# Tuning a nanobody against a GST N-terminal domain-containing protein

How do you grip a surface where greasy side chains sit among exposed backbone groups and charged residues? That was the problem at this site on a GST N-terminal domain-containing protein. Covering nonpolar surface is usually favorable, but burying a polar group without a partner carries a cost.

Target sequence: MTTSQGKLKLWTAKNTFVNPSRLRLMMLEKGILDQYEEVYIDMIEKGDQKSWRHTKRNPWGETPSLELPDGSILSETTAIARYMDSMHEGRKFMGESVLEQALDQQWDQRIWHQALGPELELTYNPRWGEHCRKEALATAAMLDRHLSDGRKWVLDGEEPTFCDTTLCVAIYLGKFGPMHTDLALRFEYLDKYWQRWQGRDSFKRNYADGGELEELAYLKNVQ

Starting nanobody (VHH): QVQLVESGGGLVQAGGSLRLSCGASGTSVSKLVVGWYRQASGKQRELVASIYLDGTTLYADSVKGRFTISRDNAKNTVYLQMNSLKPEDTAVYYCKADLVLGLGFLFYWGQGTQVTVSS

All structures and binding effects here are computed predictions, and none of these nanobodies was made or tested. Numbering is sequential along each chain rather than by an antibody scheme, and every substitution is in the nanobody.

In the starting model, CDR3 made most of the contacts, while CDR2 lay beside the target's Pro126 and Met179.

## 1. Y52I, D98S and F105L

This design ranked lower than the start. In CDR2, Tyr52 had touched the target's Pro126 and Met179 and hydrogen-bonded to the Pro178 backbone. In CDR3, Asp98 had met the target's Pro178, and Phe105 had covered Leu173, Gly177 and Pro178. The variant could not be placed reliably. Shrinking all three side chains may have stripped support from around Pro178.

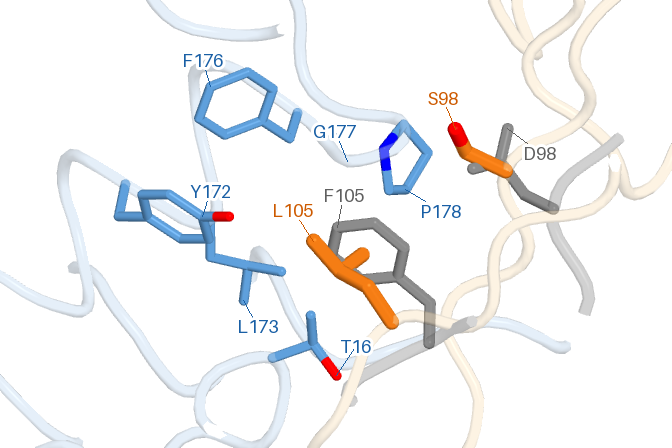
F105L and D98S near target Leu173, Gly177 and Pro178, with old side chains gray, new ones orange and target residues blue. Dashes in these pictures mark polar contacts in a single prediction; only those that persist from model to model count as bonds in the text.

## 2. Y108G

Y108G was predicted to destabilize the complex. Tyr108 in CDR3 had only grazed the target's Ile44, yet the glycine variant had no dependable binding geometry. So light a contact hardly explains that, though glycine may have loosened the base of the loop.

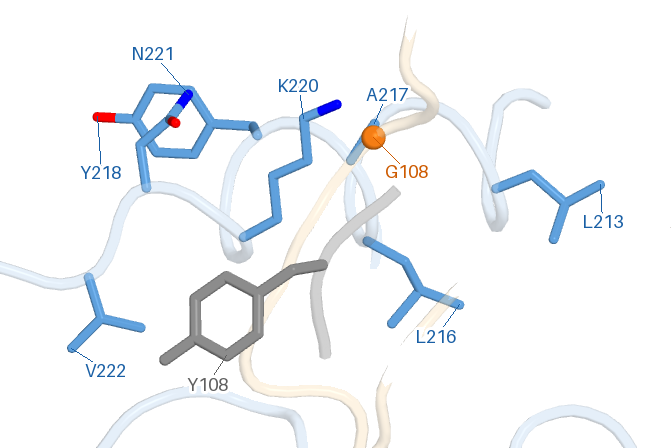
Y108G laid onto the earlier design's pose, with target Leu213, Leu216 and Tyr218.

## 3. Y52T

With Y52T, the ranking stayed about level. Threonine kept the target's Met179 but lost Pro126 and the hydrogen bond to Pro178. The nanobody shifted, bringing its Val100 against Pro178, which perhaps compensated. The starting sequence remained the best design so far.

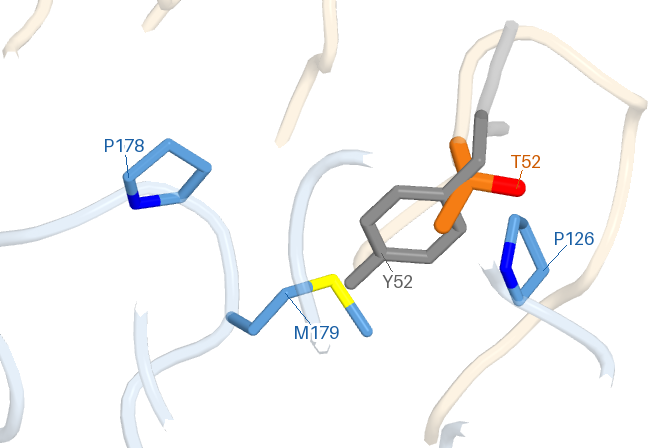
Y52T beside target Pro126, Pro178 and Met179.

## 4. Y52E, L103A and F105H

Together, these made the modelled interaction much weaker, and no clear pose emerged. Leu103 in CDR3 had rested against the target's Trp112 and Leu120, a reach that alanine lacks. Glutamate and histidine also brought charge or polarity to the largely nonpolar surroundings of Tyr52 and Phe105. Any of the three could have contributed.

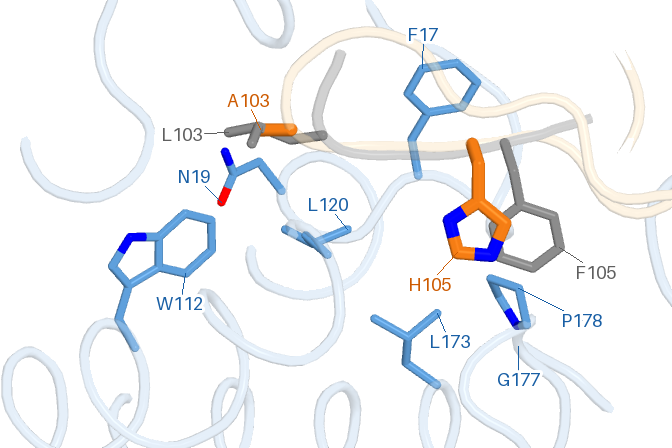
F105H and L103A with target Trp112, Leu120, Leu173 and Pro178.

## 5. F107Y

F107Y ranked higher and became the best design so far. This CDR3 residue still touched the target's Thr16 and now reached Glu212 too, while the pose shifted and framework Tyr37 stopped resting against the target's His180. A hydroxyl plausibly suited this polar edge better than a bare ring.

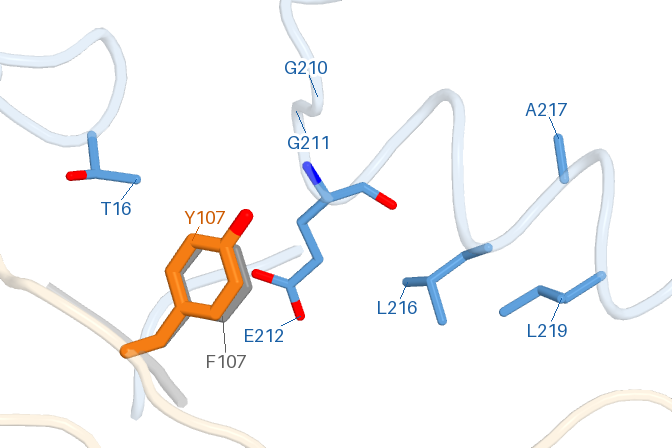
F107Y near target Thr16, Gly211 and Glu212.

## 6. T56A, V100I and L103Q

Added to the Tyr107 design, these were predicted to destabilize the complex. Ala56 in CDR2 lost threonine's faint contact with the target's Pro126 and Arg127. Ile100 in CDR3 kept the target's Thr123 and Tyr124 and added Pro178. Gln103 retained leucine's contacts and gained a hydrogen bond to the target's Asn19.

The contacts alone did not explain the decline. Possibly, removing water from an amide beside the target's Trp112 and Leu120 cost more than the new bond returned.

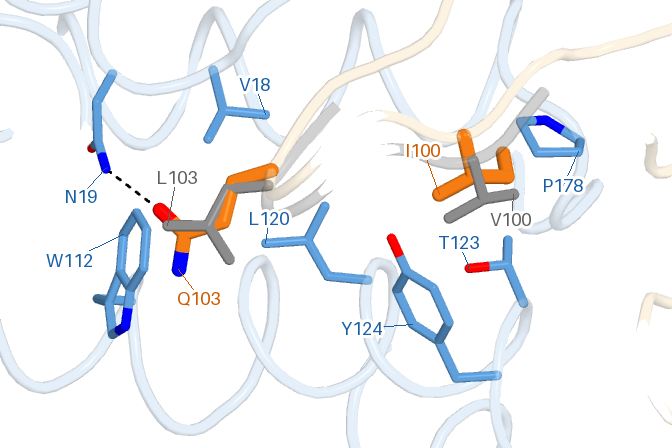
L103Q and V100I with target Asn19, Trp112, Leu120 and Tyr124.

## 7. Y52F, L103I and L106A

This combination ranked far below the Tyr107 design, and its placement was uncertain. Phe52 lacked the hydroxyl available for bonding to the target's Pro178. Ile103 branched next to a stretch of backbone that had paired with the target's Val18. Ala106 shortened a CDR3 leucine that had met the target's Phe17 and Ile44. Their effects could not be separated.

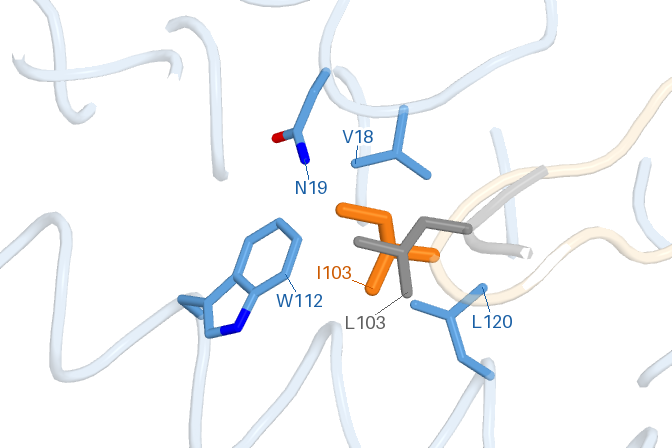
L103I beside target Val18, Trp112 and Leu120.

## 8. V100P, L103S and L106D

The modelled interaction became much weaker with these three, leaving no trustworthy pose. Proline replaced the valine beside the target's Thr123 and Tyr124. Serine and aspartate replaced leucines facing Trp112 and Leu120, and Phe17 and Ile44, respectively. Small polar or charged groups probably suited those oily patches poorly.

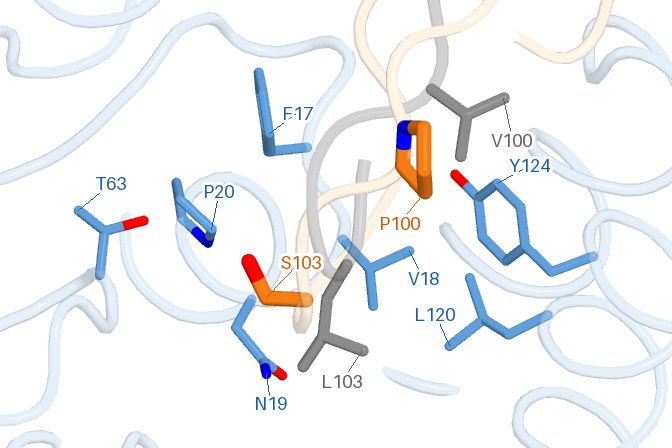
L103S and V100P with target Val18, Leu120 and Tyr124.

## 9. D98W, V100P and L103M

This trio was predicted to stabilize the complex and joined Tyr107 in the best design so far. Where Asp98 had touched only the target's Pro178, tryptophan spread across Gly177, Pro178 and His180 and hydrogen-bonded to the Phe176 backbone. An indole suits such a surface, offering a broad face and an NH donor.

Pro100 kept valine's contacts, and its backbone and that of the nanobody's Leu101 gained hydrogen bonds to the target's Tyr124, perhaps because proline restrained the loop. Met103 preserved leucine's contacts, and the nanobody's Leu58 reached the target's His180. The credit belonged to the set, although it showed that proline could be accommodated at 100.

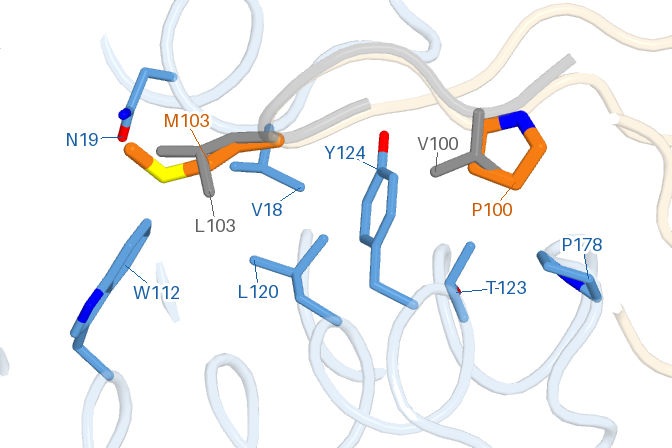
L103M and V100P with target Trp112, Leu120, Thr123 and Tyr124.

## 10. Y52L

Y52L made the modelled interaction stronger still and was carried forward. By then, Tyr52 touched the target's Pro126 and hydrogen-bonded to Arg133 and the backbones of Pro178 and Met179. Leucine gave up those bonds and nestled between Pro126 and Met179, while the nanobody's Leu58 lost the target's His180.

Along with the neutral threonine result, this suggested that tyrosine's hydrogen bonds were dispensable and that nonpolar fit mattered more.

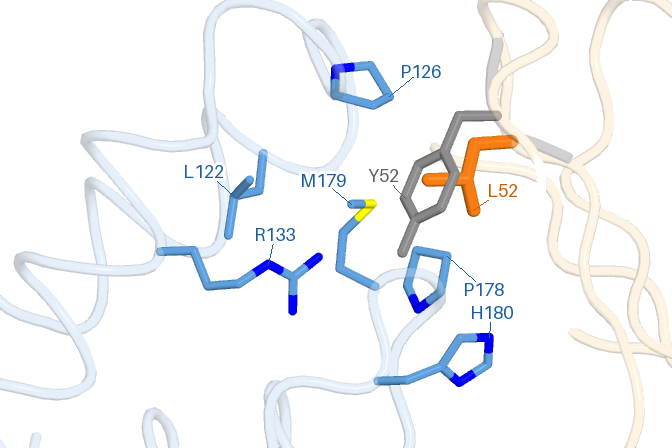
Y52L with target Pro126, Arg133, Pro178 and Met179.

## 11. S50Y

The ranking fell with S50Y, so the Leu52 design stayed ahead. Ser50 in CDR2 had hydrogen-bonded to the target's His180, whereas tyrosine merely leaned on it. The nanobody's Trp98 lost its own His180 contact, although Phe105 gained the target's Tyr172. The bulky ring probably crowded a spot better served by a small hydroxyl.

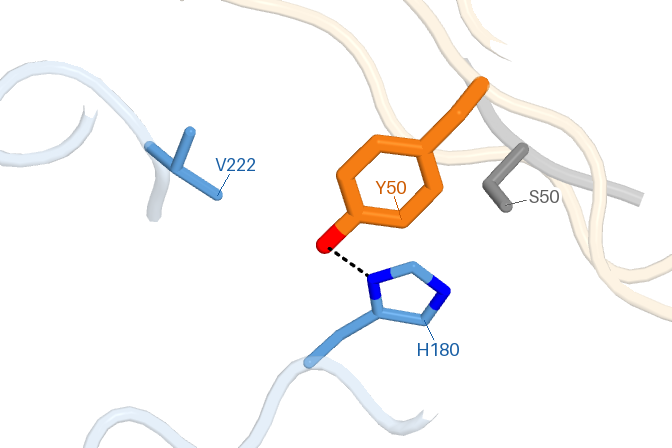
S50Y with target His180 and Val222.

## 12. T27S

T27S left the predicted interaction essentially unchanged and was not kept. Thr27 in CDR1 had just brushed the target's Glu45, and serine made no lasting contact. The methyl group apparently contributed little at this fringe.

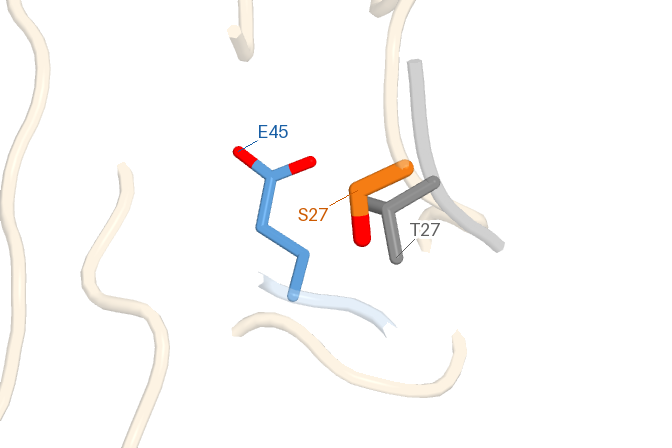
T27S near target Glu45.

## 13. L52G, L53I and F105H

These ranked far lower than the Leu52 design. Gly52 abandoned the target's Pro126 and Met179. In CDR2, Ile53 traded leucine's contact with the target's Tyr124 for a glancing one with Pro126. His105 stayed by the target's Thr16 but lost Leu173, Gly177, Pro178 and the backbone-to-backbone bond with Thr16.

The nanobody's Ser50 also lost its bond to the target's His180, and Met103 left the target's Leu120. The loss of nonpolar contact was widespread, so no single substitution could be blamed.

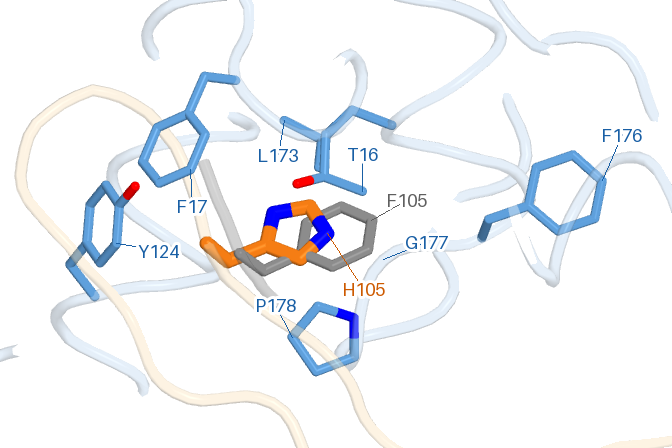
F105H with target Thr16, Leu173, Gly177 and Pro178.

## 14. L52F, P100N and L101F

This set was predicted to destabilize the complex greatly. Phe52 kept the target's Pro126 but exchanged Met179 for Pro178, and Asn100 held Thr123 but lost Tyr124. Phe101 retained the target's Phe17, Met43 and Ile44 and added Gln49, yet lost the backbone hydrogen bond to Tyr124.

The nanobody's Phe105 also left the target's Pro178, while Tyr108 gained a hydrogen bond to the target's Glu45. The additions apparently could not offset the poorer fit around Tyr124 and Pro178.

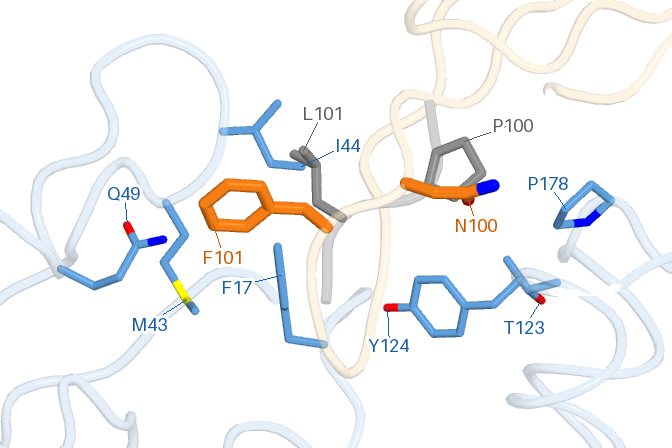
L101F and P100N with target Phe17, Ile44, Gln49 and Tyr124.

## The final design

The overall best was design 10, carrying Y52L, D98W, V100P, L103M and F107Y. It ranked far above the start, with a confidently predicted interface.

Final sequence: QVQLVESGGGLVQAGGSLRLSCGASGTSVSKLVVGWYRQASGKQRELVASILLDGTTLYADSVKGRFTISRDNAKNTVYLQMNSLKPEDTAVYYCKAWLPLGMGFLYYWGQGTQVTVSS

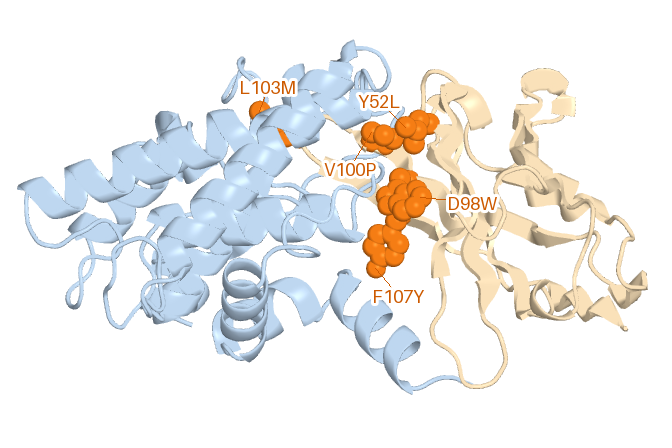
The final complex, with the target pale blue, the nanobody pale orange and side chains that differ from the start as orange spheres.

## What this target wants

The predictions favored a largely hydrophobic CDR3 held by backbone hydrogen bonds to the target's Thr16, Val18 and Tyr124. Its best arrangement put Trp98 and Phe105 over the target's Gly177 and Pro178, Pro100 against Thr123 and Tyr124, Leu101 and Leu106 by Phe17, and Met103 against Trp112 and Leu120. These preferences came mostly from grouped substitutions, and leucine made similar contacts at 103.

Single substitutions gave firmer evidence. The models preferred leucine at 52, between the target's Pro126 and Met179, a small hydrogen-bonding serine at 50, beside His180, and tyrosine at 107, near Glu212. On that same acidic edge, the nanobody's Lys96 formed salt bridges with the target's Glu212 and Glu215.

The predictions argued against bulk at 50, glycine at 108, and combinations that put small or polar side chains at 103, 105 or 106. Extra hydrogen bonds did not reliably improve the ranking, whereas close nonpolar fit with the backbone bonds intact marked the highest-ranked designs.